An aspartate sits midway along a helix of the target, a bacterial KTSC domain-containing protein, with small residues, tyrosines and a methionine for neighbors. The antibody Fv variants compared here all start from a design modelled against this mix of charge and nonpolar surface. Nothing was measured in a lab: both the structures and the effect of each substitution are computed.

Target sequence: MYMNRIPVSSSNLASVGYDPGTQSLEVEFLHGGIYRYSGVPSSIYDGLMAADSHGTYFDRYVKKAGYSYQKIR

Starting design: VH: EVQLVQSGAEVKKPGASVKVSCKASGYSITFSNIHWVRQAPGQGLEWIGGIYAVDGTTKYRRKFQGRVTMTADTSTSTVYMELSSLRSEDTAVYYCTRLRVLQGNFVLAYWGQGTLVTVSS VL: DVQVTQSPSSLSASVGDRVTITCRSSQSVLSSNGRNYLSWYLHKPGKAPQLLIYGISNRASGVPDRFSGSGSGTDFTLTISSLQPEDFATYYCLQTTYKTKTFGQGTKVEIK

Predicted complex (target, then binder):
């Protein structure tokens, strides 16, 4: 399923999308791959978009937080 | 419903400090960006700074650097703004507000009720 | 720091009038990702500010059609097509492109 992703200025991430209705976070990486994370609160998404380093924030508060995810291409 | 509830009005003398609290109800403040905005009598809205509650990262407007400190207590879902070396021109209503992302745009949504701080001799 | 200037500082108008408020930023609010982070707020005495417009031209939920925004780069406009009694307030633009946020000085819209 396609989500409207917004480009970000990052050394690791290309774009980020969020659907508050399903609490789904999509992340596109510069090296390739698009991943969908489930059950992500909107506050996490807000913080990711506002962070000084999108990549560092993503690693710390999304990747290491243990949300279920799938690669969606 | 999300609410930000601020501490009550304060009267201070020049040179003192004030600490205003902002408590979130209806959600955890842990991953929220909370910002502070004030309005002095007869003046416009003025951004003071913001804090990311989970790690305490702050950014302050330059004119407040050295006088403002923002802190967070995630266990009580409360952020604080302390302003020191108060002057009469610091008399204002102080608001806390949450930075949100709406359709990819940064906005200040969900505002506290405001806290009047009066600085007079 | 980015400076943001509104014009006019105040105006008097009647119900039904078309009102135009401008906002000028000393630096472009165009972000490297192609978005302009400019928003408009309404503020009435004794109440918290209320978001009206975000991303230059998008109305916030529940904001009537009479409010519209336009502009790009450094120059922005808020238009109220037919002023209503509840619209007498002070209006602020806000840039959020940079880490430090900047409000315009405000435009007070008063009943004539």

HC and LC mark the antibody's heavy and light chains, and residues are numbered sequentially along each chain. At the start, the aspartate, target D46, forms salt bridges with HC R98 and HC R100. HC V101 and HC F106 cover the adjoining helix surface, HC F31, HC Y52 and HC V54 gather around target Y57 and Y61, and the light chain reaches target loop residues I6, P7 and D52.

## Round 1: LC Y98K

With LC Y98K, predicted binding is greatly enhanced. The tyrosine in CDR-L3 makes no lasting contact, whereas the lysine hydrogen bonds to target H54 and the backbone of target A51. Meanwhile, target D52 switches its salt bridge from LC K99 to HC K59. A flexible hydrogen bond donor seems to suit this polar edge, though the rearrangement may also contribute. The substitution is carried forward.

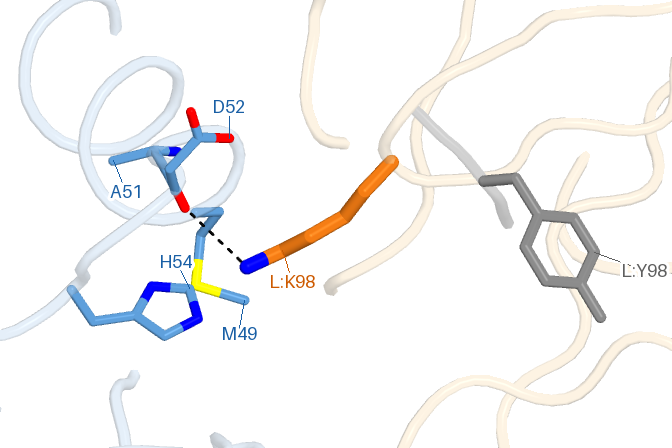
LC Y98K, with the old side chain in gray, the new one in orange, and target M49, A51, D52 and H54 in blue. Only one of the repeated predictions is pictured each time, with dashes for its possible hydrogen bonds; the text counts only contacts that most of the models share.

## Round 2: HC R98H

The binder bearing HC R98H is predicted to engage the target far less tightly than the best design so far. In that design, this CDR-H3 arginine only grazes target S42, S43 and D46, and histidine loses even that. Such light contacts hardly explain so large a drop, but a long, positive side chain near target D46 may matter electrostatically. Arginine stays.

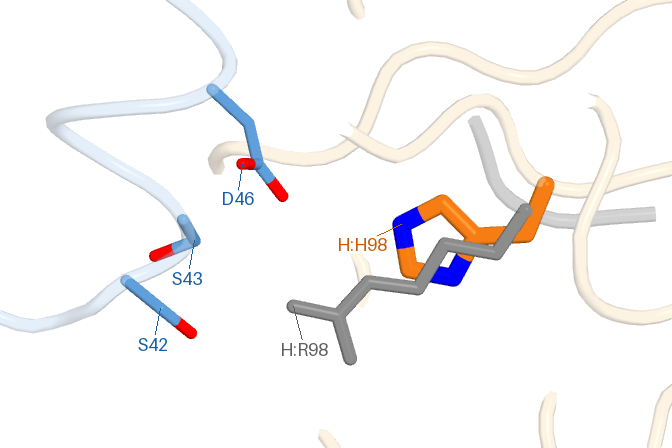
HC R98H beside target S42, S43 and D46.

## Round 3: HC Y52M

Against the best design so far, HC Y52M is predicted to bind more strongly. The CDR-H2 tyrosine rests on target G47 and Y57 and hydrogen bonds to the latter. Methionine gives up that bond but keeps the packing and extends it to target A50 and A51. A flexible, nonpolar side chain probably fits the shallow glycine and alanine surface better than a rigid ring. Methionine is kept.

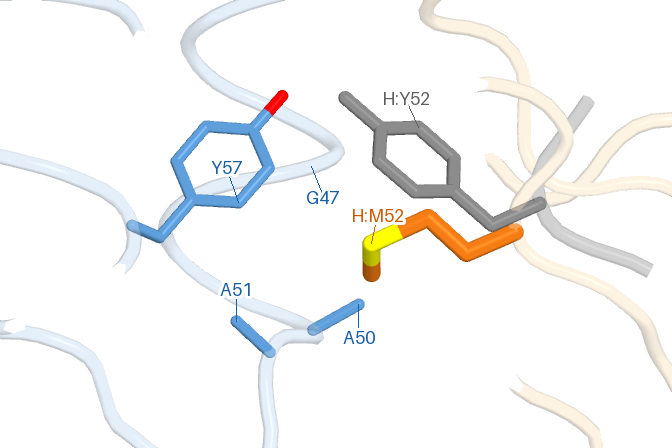
HC Y52M with target G47, A50, A51 and Y57.

## Round 4: HC M52A + HC V54I + HC D55I

The variant HC M52A + HC V54I + HC D55I shows a loss in predicted affinity. Alanine forfeits the methionine's contacts with target G47, A50, A51 and Y57. HC I54 still meets target Y61, and HC I55 settles against target Y57, where the aspartate only brushed target Y61. Lost methionine packing is a plausible cause, but these CDR-H2 changes cannot be separated, and none is kept.

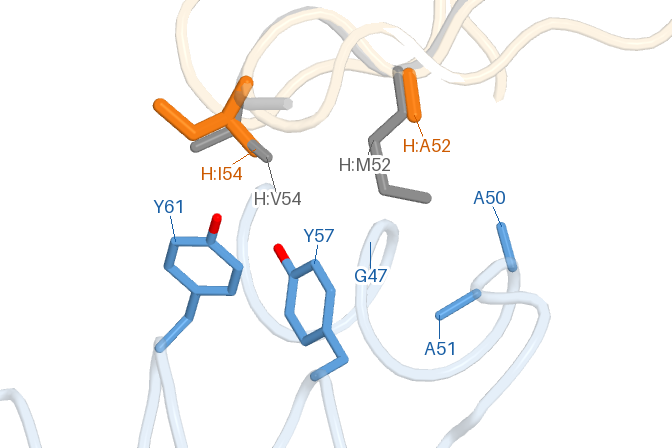
HC M52A + HC V54I with target G47, A50, A51, Y57 and Y61.

## Round 5: HC T57N + HC F106E + LC R35G

Predicted affinity for HC T57N + HC F106E + LC R35G goes down sharply. The CDR-H3 phenylalanine lies against target M49 and A50, which glutamate scarcely reaches. LC G35 loses the arginine's contact with target I6, and HC M52 slips off target A50 and A51.

A new hydrogen bond from HC N57 to target D52 and added packing of HC R100 on target D46 do not compensate. Putting a charge over a nonpolar patch is likely costly, although its share of the loss is unknown. The set is dropped.

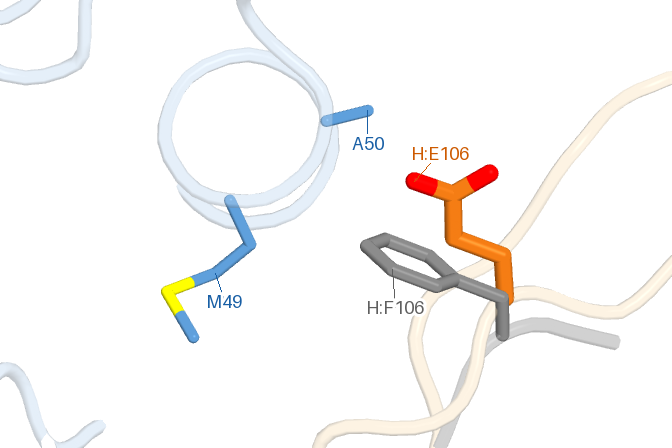
HC F106E next to target M49 and A50.

## Round 6: HC V54L

With HC V54L, modelled binding is greatly diminished. Valine and leucine both sit against target Y61, so the contacts do not explain the result. Leucine is longer and branches farther from the backbone, which might fit poorly in this part of CDR-H2. Valine remains.

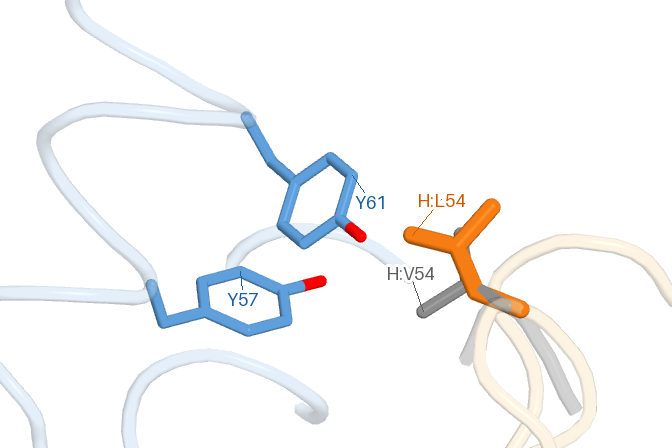
HC V54L near target Y57 and Y61.

## Round 7: HC F31S + HC R100V + HC V101Q

The binder bearing HC F31S + HC R100V + HC V101Q is expected to hold the target far less tightly than the best design so far. Beforehand, HC F31 covers target S43, I44 and Y61, and HC R100 forms a salt bridge with target D46. HC V101 nestles against target Y45, D46 and M49, with a backbone hydrogen bond to the aspartate.

The variant cannot be placed reliably on the target, so its contacts are unknown. Losing a ring, a charge and a compact nonpolar group together may remove too much support. All three original residues stay.

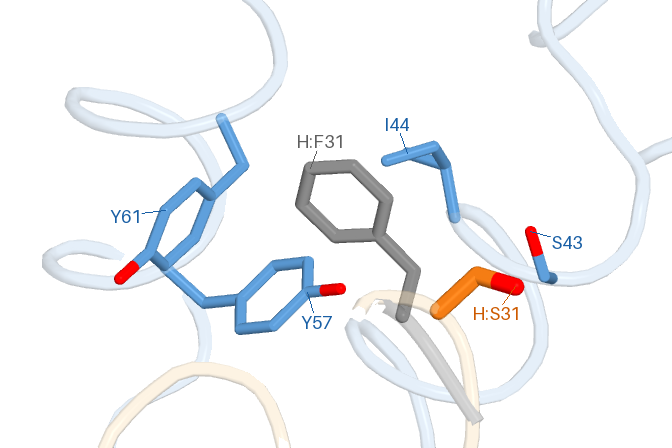
HC F31S, with the variant overlaid on the earlier design's pose, near target S43, I44, Y57 and Y61.

## Round 8: HC N33K

Compared with the best design so far, HC N33K gives weaker predicted binding. The CDR-H1 asparagine lightly touches target D46, G47 and A50. Lysine only skims target A50 and forms no salt bridge with the nearby aspartate, while HC M52 loses its packing on target A51. There may be little room for a long, charged side chain here, and it is not kept.

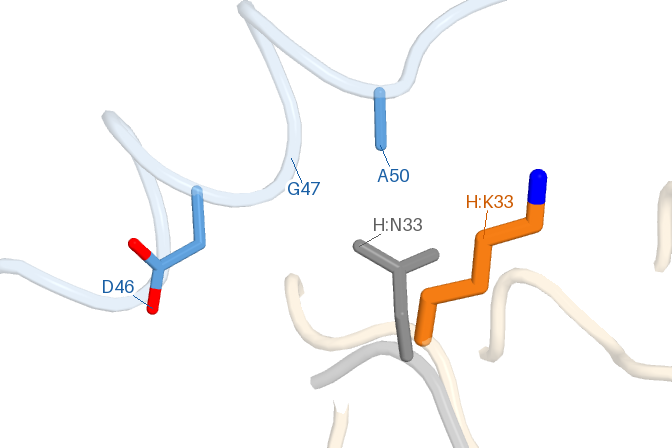
HC N33K with target D46, G47 and A50.

## Round 9: HC T57R + HC F106V + LC N33T

The variant HC T57R + HC F106V + LC N33T brings a large loss in predicted affinity. Like the threonine before it, HC R57 hardly meets target D52, and HC V106 loses the phenylalanine's hold on target M49 and A50. The light chain gains contacts: LC T33 reaches target V8 as well as P7, and LC K99 leans on target D52 and hydrogen bonds to the backbone of target A50.

As in round 5, removing HC F106 accompanies a steep drop, which suggests that the ring matters without isolating its effect. None of these changes goes forward.

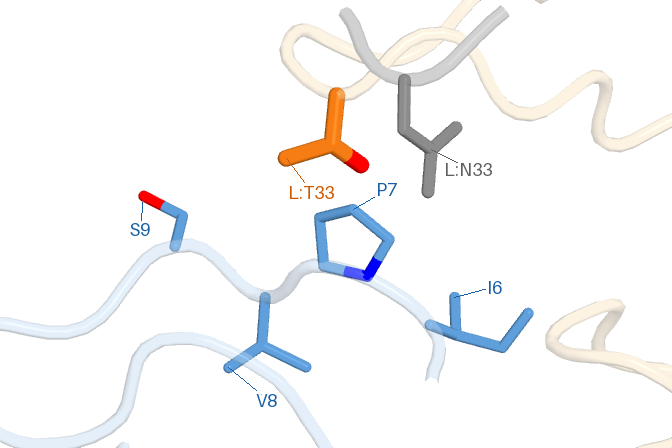
LC N33T alongside target I6, P7, V8 and S9.

## Round 10: LC N33S

Predicted affinity for LC N33S stays about the same. Asparagine and serine both rest against target P7, so either small polar residue appears adequate at this CDR-L1 position. The design keeps asparagine.

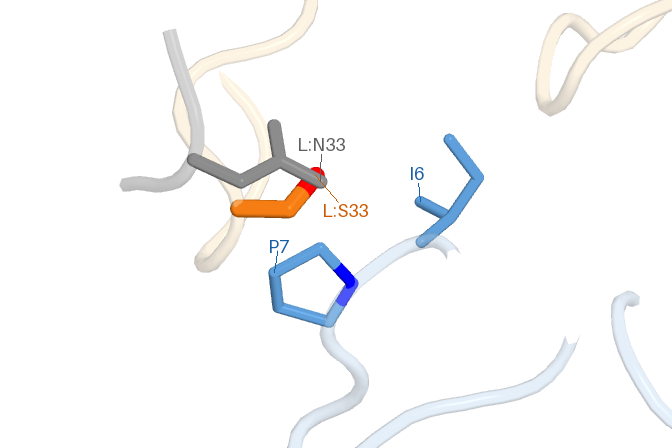
LC N33S beside target I6 and P7.

## Round 11: HC S32L + HC N33I + LC R35Y

With HC S32L + HC N33I + LC R35Y, computed binding is enhanced. HC L32 just reaches target S43, where serine had no stable contact. HC I33 presses against target D46, replacing the asparagine's faint contacts along the helix, while LC Y35 gives up the arginine's packing on target I6. HC R100 also gains packing on target D46.

A more nonpolar CDR-H1 may fit the helix better, but no single substitution can take the credit. All three join the best design so far.

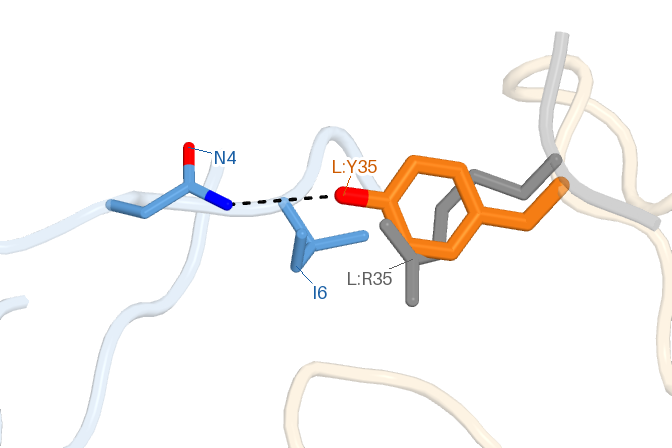
LC R35Y with target N4 and I6.

## Round 12: HC F31M

The binder bearing HC F31M is predicted to engage the target about as tightly as the best design so far. Methionine retains the phenylalanine's packing on target I44 and Y61 but not on target S43, and LC N33 picks up target I6. An aromatic ring seems optional in this CDR-H1 spot if the replacement reaches the same hydrophobic patch. Phenylalanine stays.

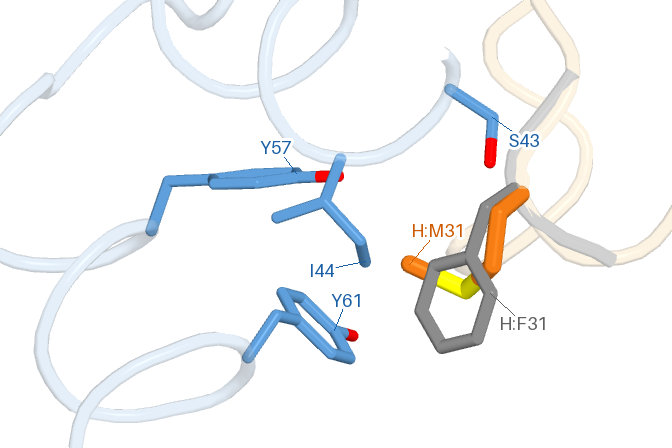
HC F31M with target S43, I44, Y57 and Y61.

## Round 13: HC I33V

Set against the best design so far, HC I33V is roughly equivalent in predicted binding. The shorter valine leaves target D46 and only brushes target G47 and A50, while HC M52 loses its packing on target A50. Isoleucine's contact with the aspartate therefore looks dispensable, and is unlikely to explain round 11 alone. Isoleucine is retained.

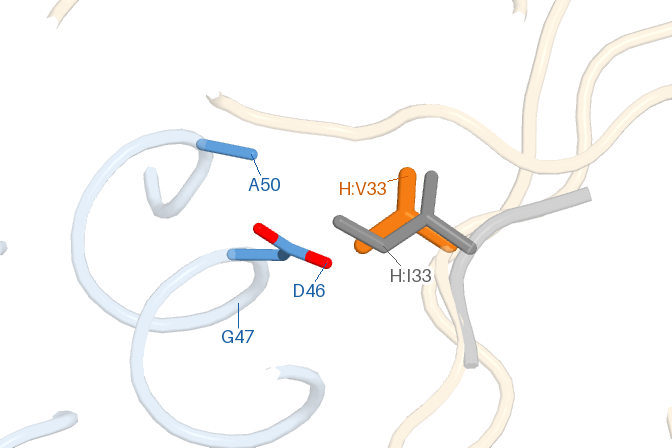
HC I33V near target D46, G47 and A50.

## Round 14: LC S32R

The variant LC S32R comes out about level in predicted affinity. Neither serine nor arginine makes a persistent contact from this CDR-L1 position, so the added charge apparently finds no partner. Serine remains.

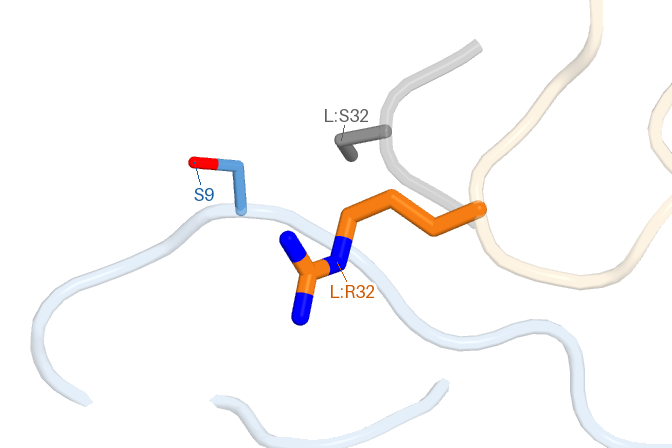
LC S32R with target S9.

## Round 15: HC V101T

Predicted affinity for HC V101T is essentially unchanged. Threonine resembles valine in shape and preserves both the packing on target Y45, D46 and M49 and the backbone hydrogen bond. It adds a hydrogen bond to target D46, while HC R100 loses its packing there. These changes may offset each other, or the new bond may only repay the cost of taking a hydroxyl out of water. Valine stays.

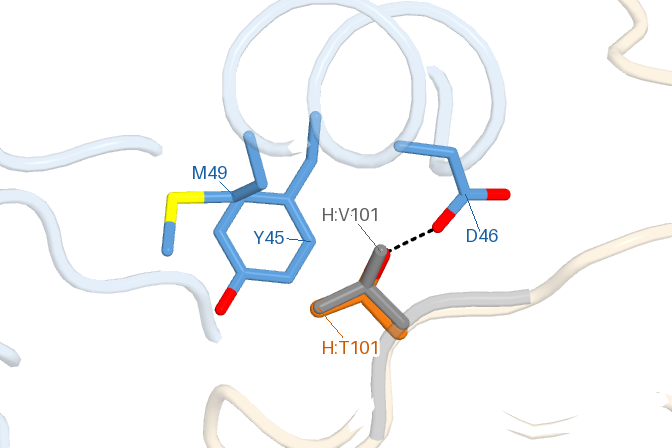
HC V101T beside target Y45, D46 and M49.

## Round 16: HC F31I

With HC F31I, predicted binding is diminished. Isoleucine keeps the contact with target S43 but loses target I44 and Y61, and HC M52 comes off target A50. This reverses the pattern of methionine in round 12, suggesting that reaching target I44 and Y61 counts for more than hydrophobicity alone. The substitution is not kept.

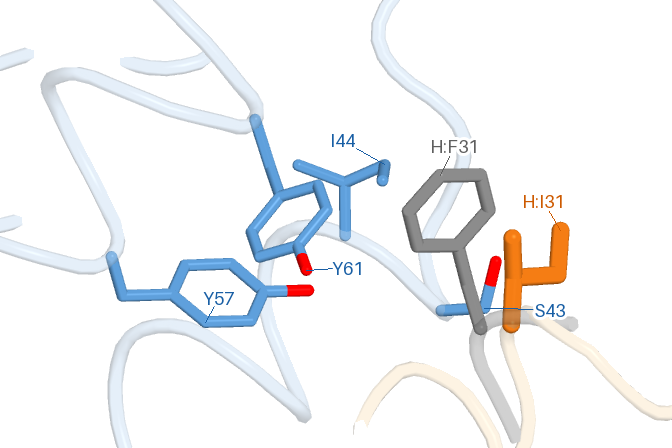
HC F31I with target S43, I44, Y57 and Y61.

## What this target wants

The best design overall is the one from round 11, which carries HC S32L + HC N33I + HC Y52M + LC R35Y + LC Y98K. Its predicted binding is far better than that of the start, and its interface is modelled with confidence.

Final design: VH: EVQLVQSGAEVKKPGASVKVSCKASGYSITFLIIHWVRQAPGQGLEWIGGIMAVDGTTKYRRKFQGRVTMTADTSTSTVYMELSSLRSEDTAVYYCTRLRVLQGNFVLAYWGQGTLVTVSS VL: DVQVTQSPSSLSASVGDRVTITCRSSQSVLSSNGYNYLSWYLHKPGKAPQLLIYGISNRASGVPDRFSGSGSGTDFTLTISSLQPEDFATYYCLQTTKKTKTFGQGTKVEIK

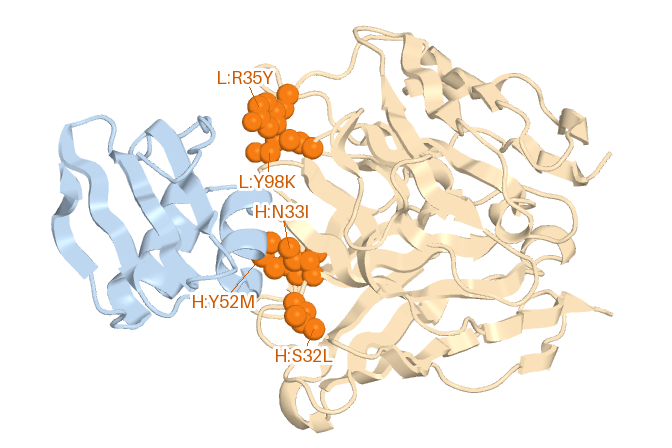
The whole final complex, with the target in pale blue, the binder in pale orange, and side chains that differ from the start as orange spheres.

The predictions favor positive charge around the target's aspartates. In the final model, HC R98 and HC R100 form salt bridges with target D46, and HC K59 pairs with target D52. Lysine is also strongly favored over tyrosine at LC 98, although its hydrogen bonds from round 1 are not among the final contacts.

Around those charges, they favor nonpolar side chains of suitable reach: phenylalanine or methionine at HC 31 for target I44 and Y61, methionine at HC 52 across target G47, A50, A51 and Y57, valine at HC 54 against target Y61, and probably phenylalanine at HC 106 over target M49 and A50. Compact, branched residues fit beside target D46, with isoleucine or valine at HC 33 and valine or threonine at HC 101. CDR-L1 appears more forgiving.

The predictions argue against histidine at HC 98, lysine at HC 33 and, less certainly, shrinking HC 52 or removing the ring at HC 106. They also disfavor leucine at HC 54 and isoleucine at HC 31, where a side chain seems to need a matching shape as well as a nonpolar surface.